Q: What chemical problem does this site on CheW from Acetivibrio pose?

A: Hydrophobic side chains, including a tryptophan, lie among glutamates and an arginine. An antibody must cover the greasy parts while accommodating the charges. Structures and the effects of changes are all computed by a prediction model, not measured.

Q: The target is MSQQYVIFKLNDKYFGVNIAHVMEIIWPQKVFKVPDTPPYVEGLINVRGKVFALLNLKEKFRLPDTKVMDEEAKMIIVMINSKTLAFMVDVVEEIISIEDEEIVAVSDSSLSHCKKYLKGTAKFGDRSILLIDFEPILNETQK

The starting Fv, numbered sequentially along each chain, is VH: DVQLQESGPSLVKPSQTLSLTCSVTGDSVSNDDWSWIRKFPGNRLEYMGYVLQDGKTFYNPSLKSRISITRDTSKNQYYLDLNSVTTEDTATYYCANFNGEYWGQGTLVTVSA VL: DIVLTQSPATLSVTPGNSVSLSCRASQSVKILLHWYQQKSHESPRLLIKFTMLRMSGIPSRFSGSGSGTDFTLSINSVETEDFGMYFCQQDVQRNITFGGGTKLEIK

Predicted complex (target, then binder):
Amino acid sequence: MSQQYVIFKLNDKYFGVNIAHVMEIIWPQKVFKVPDTPPYVEGLINVRGKVFALLNLKEKFRLPDTKVMDEEAKMIIVMINSKTLAFMVDVVEEIISIEDEEIVAVSDSSLSHCKKYLKGTAKFGDRSILLIDFEPILNETQK
Amino acid sequence: DVQLQESGPSLVKPSQTLSLTCSVTGDSVSNDDWSWIRKFPGNRLEYMGYVLQDGKTFYNPSLKSRISITRDTSKNQYYLDLNSVTTEDTATYYCANFNGEYWGQGTLVTVSA
Amino acid sequence: DIVLTQSPATLSVTPGNSVSLSCRASQSVKILLHWYQQKSHESPRLLIKFTMLRMSGIPSRFSGSGSGTDFTLSINSVETEDFGMYFCQQDVQRNITFGGGTKLEIK
């Protein structure tokens, strides 16, 4: 069975999210800071009167927080079971089809701390793509 | 529902400033990013520029020194000023939110002596 | 500036038939390519964002495909309300541009 994924980058790493869960891709919005939130919560964004929590995925996945130029950065809003969240990405690349059989378990020991948020990895050309499952992340942030 | 409506002159003389107002209802102008787009005779669209929620503006380089986009949250409006117009600025002018979901009805502006 | 070239300029079709409209970018816009419809005496209407994400309320006969520099809007079984202008737009850079448009008209 094949599913389509939106491919994006955080630093030099390729990630994918199932397009069926993507609600919107937007230019970066003003972030309203909220006190007493976990370090990986950047704050809130207001998109046409609707409020979303903005997560720092680099912090969540313990990646270096490198600055990127604003002209390529985007925010992606995902929705699963009426729960939503947003996150910043360095660049949105493409949409690709990945067969479920091509998805293998994450074997990189440096990613052991975030395996529960990963559906697995898949190869596309000479790229290795980390497929994110946002449902565990949504359940943690929206009690 | 969010609604946008353009207002301003329908006739402007060459070398003058074209000033248009977009009135926003159904949401605060501070809650979105807002654009001006125009359609020339012959059905060509031009993205003129936009103002972001944080107040930053971006302008089409072909209009850079002539264009200004501002907003007034107390009136729930945003504005286009286009300086030094010529007959080539004759077009239908639209206000829209940046993501393209809400558009005004458009206002035809003719630049003629 | 990123130039978007739409072809054909005019496309004549009998209702019930299917069509494809082309948009080609002068450099890669990745998937940041959007499609608008504009009927006579109406404002533009956003159909599809990010190459293939259909907006709410847009009929399923509209679909988008492509990536990089070559993009297609497909209309399966054209209906009489579909006639009008179609524009592609990119926002991969802050200088946002439109294509020149394709006029879809009754044959």
């Amino acid at each position: 069975m094949s599913q389509q994924y939106v491919i994006f980058k955080l630093n030099d790493k390729y990630f994918g999210v199932n397009i069926a869960h993507v609600m919107e891709i937007i230019w970066p919005q003003k972030v309203f800071k909220v006190p007493d939130t976990p370090p990986y919560v950047e704050g809130l964004i207001n998109v046409r009167g609707k409020v979303f929590a903005l997560l720092n995925l680099k912090e969540k996945f313990r990646l270096p927080d490198t600055k990127v130029m604003d002209e390529e950065a985007k925010m992606i809003i995902v929705m699963i079971n009426s729960k939503t969240l947003a996150f910043m990405v360095d660049v949105v690349e493409e949409i690709i089809s990945i067969e479920d059989e091509e998805i293998v378990a994450v074997s990189d020991s440096s990613l052991s701390h975030c395996k529960k948020y990963l559906k697995g990895t898949a190869k596309f050309g000479d790229r290795s793509i980390l497929l994110i499952d946002f449902e565990p992340i949504l359940n943690e942030t929206q009690k | 529902d969010v609604q946008l409506q353009e207002s301003g002159p329908s006739l402007v003389k060459p070398s003058q400033t074209l000033s248009l107002t977009c009135s926003v209802t159904g949401d605060s102008v501070s809650n979105d990013d807002w654009s001006w787009i125009r359609k020339f005779p012959g059905n060509r669209l031009e993205y003129m520029g936009y103002v972001l929620q944080d107040g930053k503006t971006f302008y089409n380089p072909s209009l850079k020194s002539r264009i200004s986009i501002t907003r007034d949250t107390s009136k729930n409006q945003y504005y286009l000023d286009l300086n030094s117009v010529t007959t080539e600025d004759t077009a239908t002018y639209y206000c829209a939110n940046f993501n393209g979901e809400y558009w005004g009805q458009g206002t035809l502006v003719t630049v003629s002596a | 500036d990123i130039v978007l070239t739409q072809s054909p300029a005019t496309l004549s079709v009998t209702p019930g038939n299917s069509v494809s409209l082309s948009c080609r970018a002068s450099q890669s816009v990745k998937i940041l390519l959007h499609w608008y419809q504009q009927k006579s005496h109406e404002s533009p209407r956003l159909l599809i964002k990010f190459t293939m994400l259909r907006m709410s309320g847009i009929p399923s006969r509209f679909s988008g495909s492509g990536s990089g520099t070559d993009f297609t809007l497909s209309i399966n079984s054209v209906e009489t309300e579909d006639f009008g202008m179609y524009f592609c737009q990119q926002d991969v850079q802050r200088n946002i541009t439109f294509g020149g448009g394709t006029k879809l008209e009754i044959k």

The first round makes light-chain D91S in CDR-L3, where the aspartate hydrogen-bonds to and packs against target Trp27. What happens?

A: The change is predicted to improve binding and gives the new running best. Serine only grazes Trp27, and two heavy-chain hydrogen bonds disappear. But light-chain Ile31, Lys49 and Ile96 gain contacts with target Val6, Glu24 and Trp27, respectively. A small, neutral residue may let the light chain settle closer.

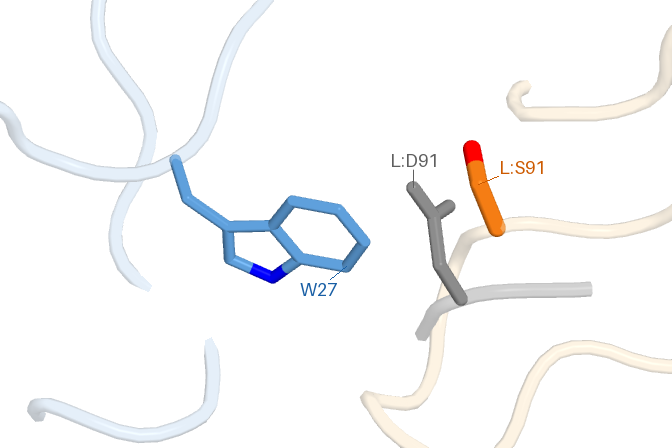
Light-chain D91S beside target Trp27, with the old side chain gray, the new one orange and the target blue. Here and below, any dashes link polar atoms that lie close in one sampled model; the text counts only contacts that most of the models share.

Q: Next come light-chain S91G, R94F and I96T. Ser91 grazes target Trp27, while Arg94 and Ile96 pack against it.

A: Together they are predicted to impair binding severely, and are dropped. No reliable pose emerges. Remodelling three neighbours of the tryptophan may dismantle its pocket.

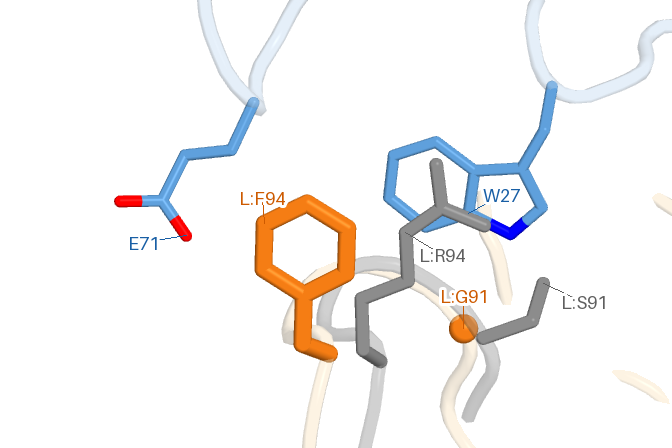
Light-chain R94F and S91G with target Trp27 and Glu71.

Q: What about heavy-chain D32S and light-chain L32M, both in CDR1? The aspartate rests on target Arg48, the leucine on target Ile25 and Lys74.

A: This pair becomes the running best, as it is predicted to improve binding. Serine still meets Arg48, and methionine keeps only Ile25. The contacts don't explain the gain, and neither change can claim it alone.

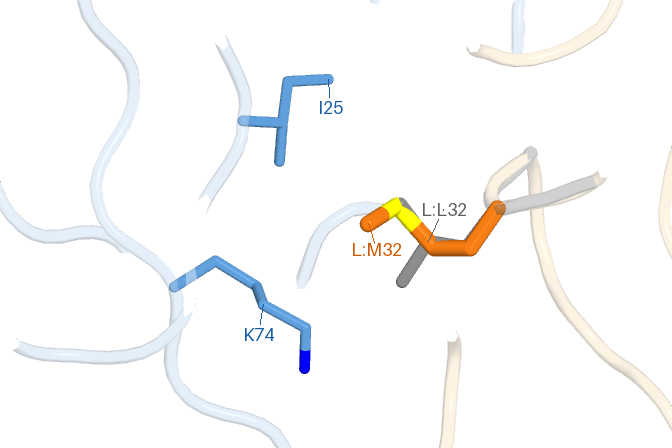
Light-chain L32M with target Ile25 and Lys74.

Q: Now take heavy-chain N99S with light-chain K30R and R94K. Asn99 brushes target Glu24 and Arg48, Lys30 forms a salt bridge with target Glu93, and Arg94 lies against target Trp27.

A: Predicted binding is essentially unchanged, so the running best stands. Arg30 bridges both Glu72 and Glu93, and Lys94 keeps Trp27. However, Ser99 makes no lasting contact, and heavy-chain Asn31 loses its backbone hydrogen bond to Arg48. Gains and losses may cancel.

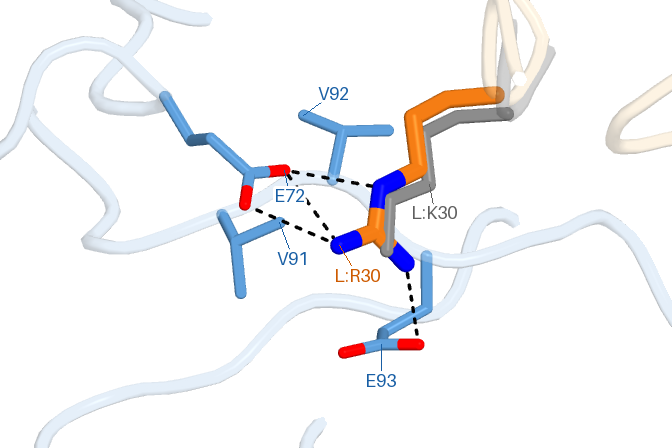
Light-chain K30R with target Glu72, Val91, Val92 and Glu93.

Q: How do heavy-chain S32D and F98V fare with light-chain M52S? Ser32 touches target Arg48, Phe98 target Trp27, and Met52, in CDR-L2, target Gln4, Ile19 and Ile95.

A: They are predicted to impair binding and are discarded. Asp32 still touches Arg48, but Val98 loses Trp27 and Ser52 hardly reaches its partners. Shortening two hydrophobic side chains probably costs packing, though reversing D32S may contribute.

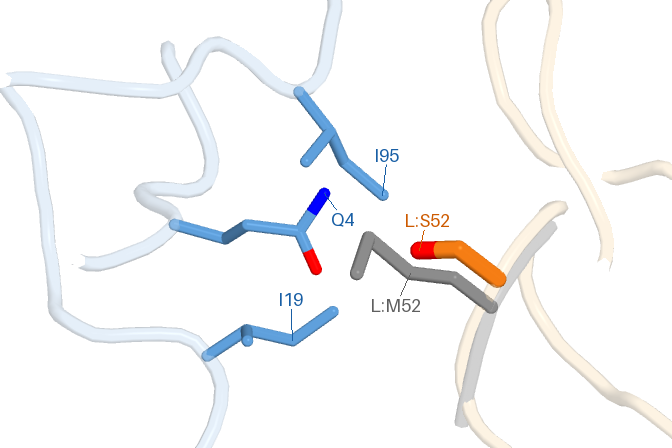
Light-chain M52S with target Gln4, Ile19 and Ile95.

Q: Consider light-chain F50H, L53G and S91E. Phe50 covers target Glu24 and Ile25, Leu53 meets target Ile19, and Ser91 skims target Trp27.

A: The running best stays, because these are predicted to impair binding. His50 hydrogen-bonds to the Ile25 backbone and Glu91 to Trp27, but Gly53 lets go of Ile19, and light-chain Ile31 and Met32 lose target Val6 and Ile25, respectively. The new hydrogen bonds apparently cannot repay the lost packing.

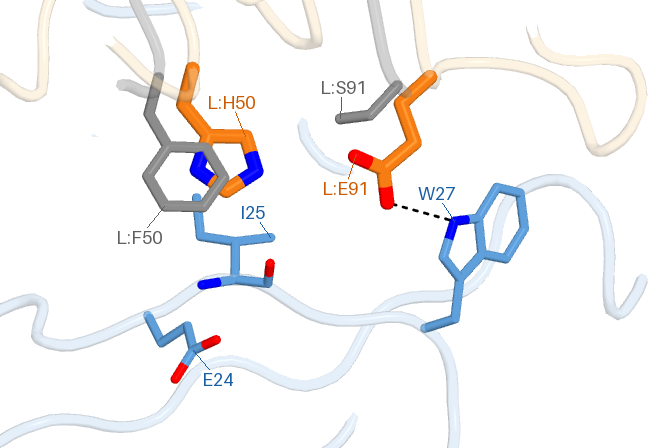
Light-chain F50H and S91E with target Glu24, Ile25 and Trp27.

Q: And light-chain I31Q, K49N and L53T? Ile31 nestles among target Val6, Val92, Glu94 and Ile95. Framework Lys49 bonds to the target's Met23 backbone and Glu24 side chain, and Leu53 touches target Ile19.

A: The trio is predicted to impair binding sharply and is rejected. The model cannot place the antibody with confidence. Making two hydrophobic contacts polar while removing a salt bridge is a plausible cause.

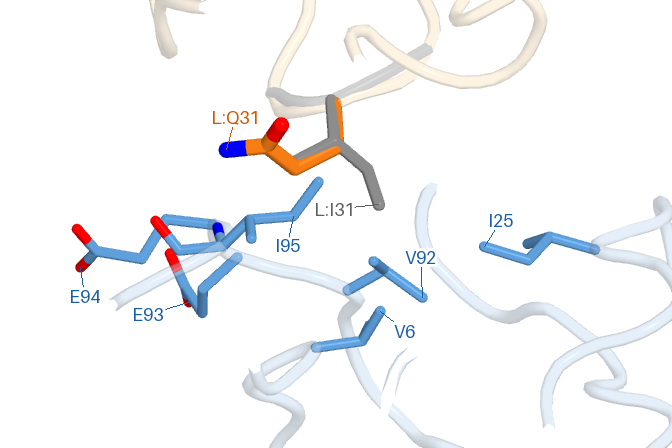
Light-chain I31Q, overlaid on the earlier design's pose, with target Val6, Ile25 and Val92 through Ile95.

Q: In CDR-H1, heavy-chain Asn31 makes backbone hydrogen bonds with target Arg48 and Gly49, and Ser32 leans on Arg48. What do N31D and S32R do?

A: They are predicted to impair binding and are not kept. Asp31 retains only glancing contacts. Arg32 hydrogen-bonds to the Arg48 backbone but brings two positive charges together. That repulsion, the lost backbone pairing or both may be responsible.

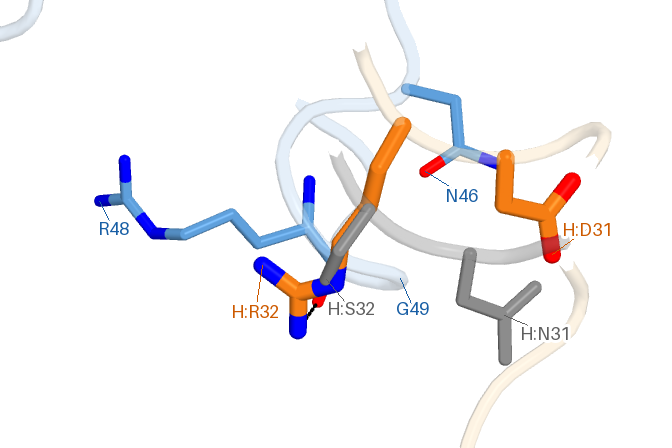
Heavy-chain N31D and S32R with target Asn46, Arg48 and Gly49.

Q: Then come light-chain K30P, S91R and R94F. Lys30 pairs with target Glu93, Ser91 sits at the edge of target Trp27, and Arg94 packs on it.

A: This set goes no further: it is predicted to impair binding greatly, leaving no dependable pose. Proline removes a salt bridge and constrains the loop, while arginine may crowd Trp27. R94F appears in both rounds that disrupt CDR-L3, but never alone.

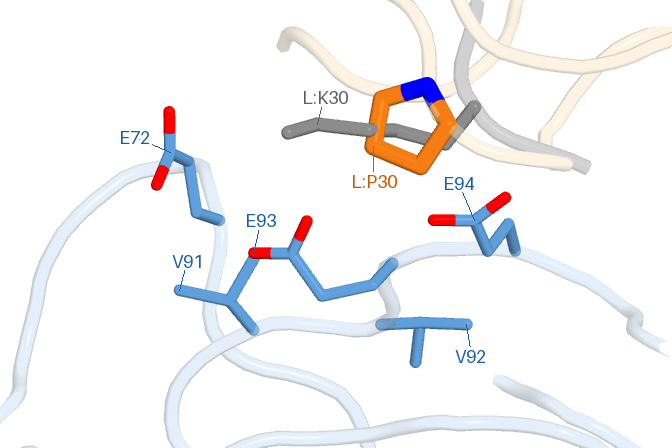
Light-chain K30P with target Glu72 and Val91 through Glu94.

Q: Heavy-chain Tyr50 and light-chain Arg94 both pack against target Trp27. What follows from Y50N and R94H?

A: Predicted binding holds about level, and the running best remains. His94 keeps the contact, while Asn50 gives it up. The tyrosine seems dispensable, at least with histidine at 94.

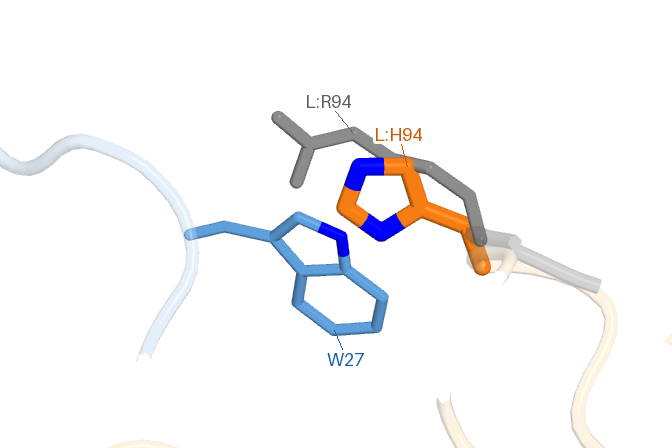
Light-chain R94H beside target Trp27.

Q: What of light-chain M52Y alone, where methionine lies across target Gln4, Ile19 and Ile95?

A: It is predicted to impair binding drastically and is set aside. No convincing pose remains. A rigid, bulky ring probably cannot fit where a flexible chain does.

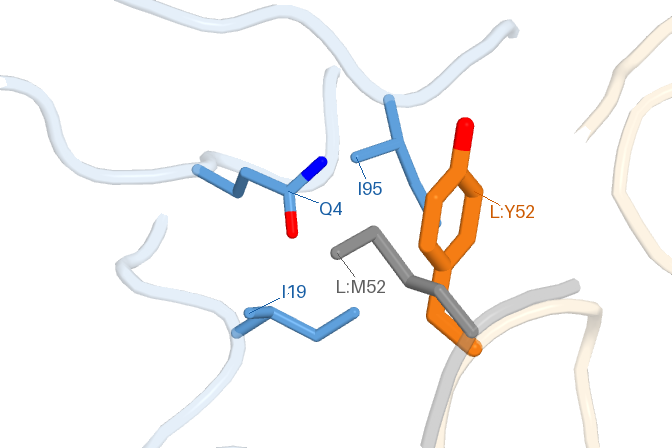
Light-chain M52Y with target Gln4, Ile19 and Ile95.

Q: Another round combines light-chain K30R, Q93R and R94K. Lys30 bridges to target Glu93, Gln93 barely reaches target Trp27, and Arg94 rests against it.

A: These are predicted to improve binding, and all three enter the running best. Arg30 bridges target Glu72 and Glu93 and packs on Val91, Arg93 meets target Glu71, and Lys94 keeps Trp27. Light-chain Ser91 and Val92 add backbone hydrogen bonds to target Trp27 and Lys74, respectively. Extra positive charge plausibly suits this acidic patch. The earlier round with K30R and R94K lacks Q93R but also includes heavy-chain N99S, so Q93R is not isolated.

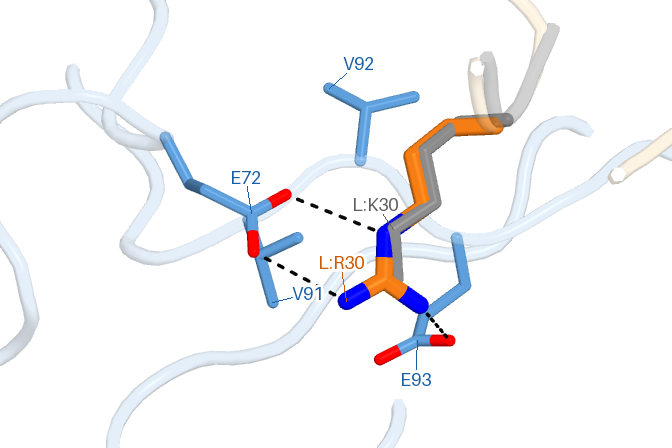
Light-chain K30R with target Glu72, Val91, Val92 and Glu93.

Q: How about light-chain M52Q, L53V and M55L? Met52 contacts target Gln4, Ile19 and Ile95, Leu53 contacts Ile19, and Met55 has no steady partner.

A: They make little difference to predicted binding and are not adopted. Gln52 hydrogen-bonds to Gln4 and still packs on both isoleucines, Val53 keeps Ile19, and Leu55 stays uninvolved. The main packing survives, which probably explains the tie.

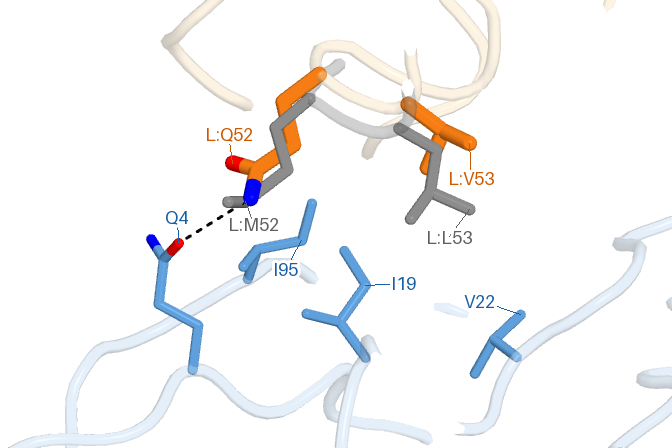
Light-chain M52Q and L53V with target Gln4, Ile19, Val22 and Ile95.

Q: Suppose heavy-chain N99Y joins light-chain I31Y. Asn99 grazes target Glu24 and Arg48, while Ile31 sits among target Val6, Ile25, Val92, Glu94 and Ile95.

A: The pair is predicted to impair binding badly and is abandoned. No trustworthy pose is found. Tyrosine may overfill the space around position 31, though N99Y could also be at fault.

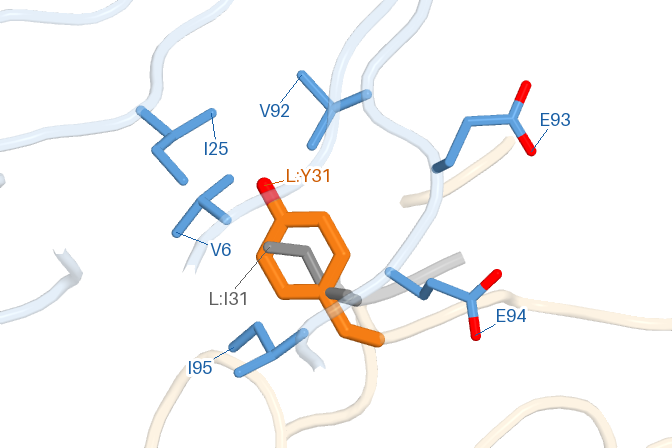
Light-chain I31Y with target Val6, Ile25 and Val92 through Ile95.

Q: And light-chain M52Q by itself, replacing the methionine against target Gln4, Ile19 and Ile95?

A: With predicted binding much the same, the running best stays. Glutamine again bonds to Gln4 and covers both isoleucines, although light-chain Lys49 and Thr51 each lose a contact. Given the serine and tyrosine variants, length and flexibility seem to matter more here than polarity.

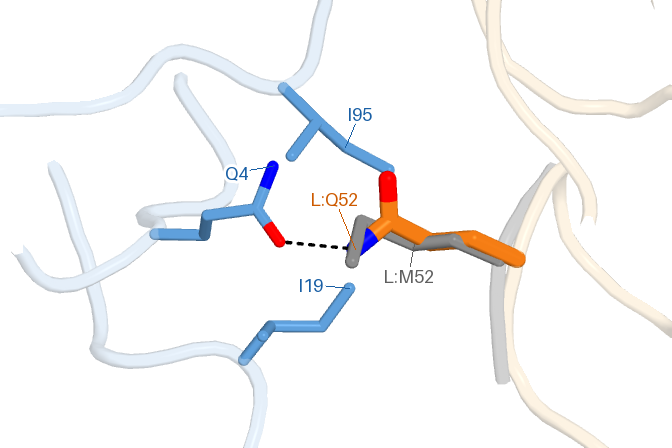
Light-chain M52Q with target Gln4, Ile19 and Ile95.

Q: Which design is best overall?

A: The one carrying heavy-chain D32S and light-chain K30R, L32M, D91S, Q93R and R94K. It is predicted to bind far better than the start, with a confidently modelled interface.

Its sequence is VH: DVQLQESGPSLVKPSQTLSLTCSVTGDSVSNSDWSWIRKFPGNRLEYMGYVLQDGKTFYNPSLKSRISITRDTSKNQYYLDLNSVTTEDTATYYCANFNGEYWGQGTLVTVSA VL: DIVLTQSPATLSVTPGNSVSLSCRASQSVRIMLHWYQQKSHESPRLLIKFTMLRMSGIPSRFSGSGSGTDFTLSINSVETEDFGMYFCQQSVRKNITFGGGTKLEIK

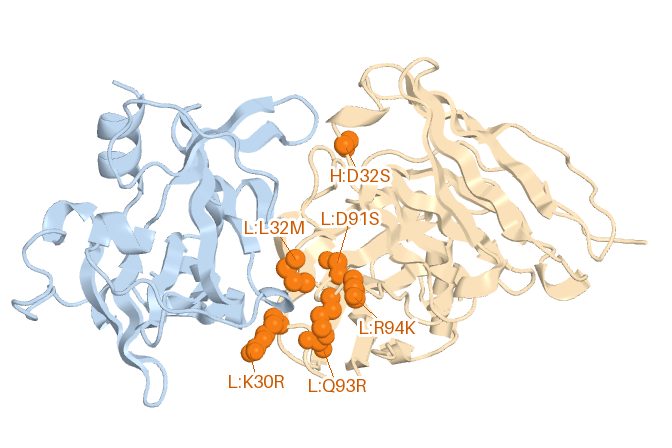
The final complex, with the target pale blue, the binder pale orange and side chains that differ from the start as orange spheres.

Q: What does this target want from a binder?

A: The predictions favor an interface carried mostly by the light chain. Light-chain Ile31, Met32, Phe50 and Leu53 supply hydrophobic packing against target Val6, Ile19, Ile25, Val92 and Ile95, with flexible methionine or glutamine at 52. Positive light-chain residues suit the target's glutamates: Arg30 at Glu72 and Glu93, Lys49 at Glu24, and Arg93 at Glu71.

Around target Trp27, they favor small, neutral serine at light-chain 91, with packing from light-chain Lys94 and Ile96 and heavy-chain Phe98. At target Arg48, they favor neutral heavy-chain Asn31 and Ser32.

They most clearly disfavor tyrosine at light-chain 52, and prefer serine to aspartate at 91. On the weaker evidence of combined changes, they also argue against bulky or polar residues at light-chain 31, phenylalanine at light-chain 94, positive charge beside target Arg48, and trading hydrophobic packing for hydrogen bonds.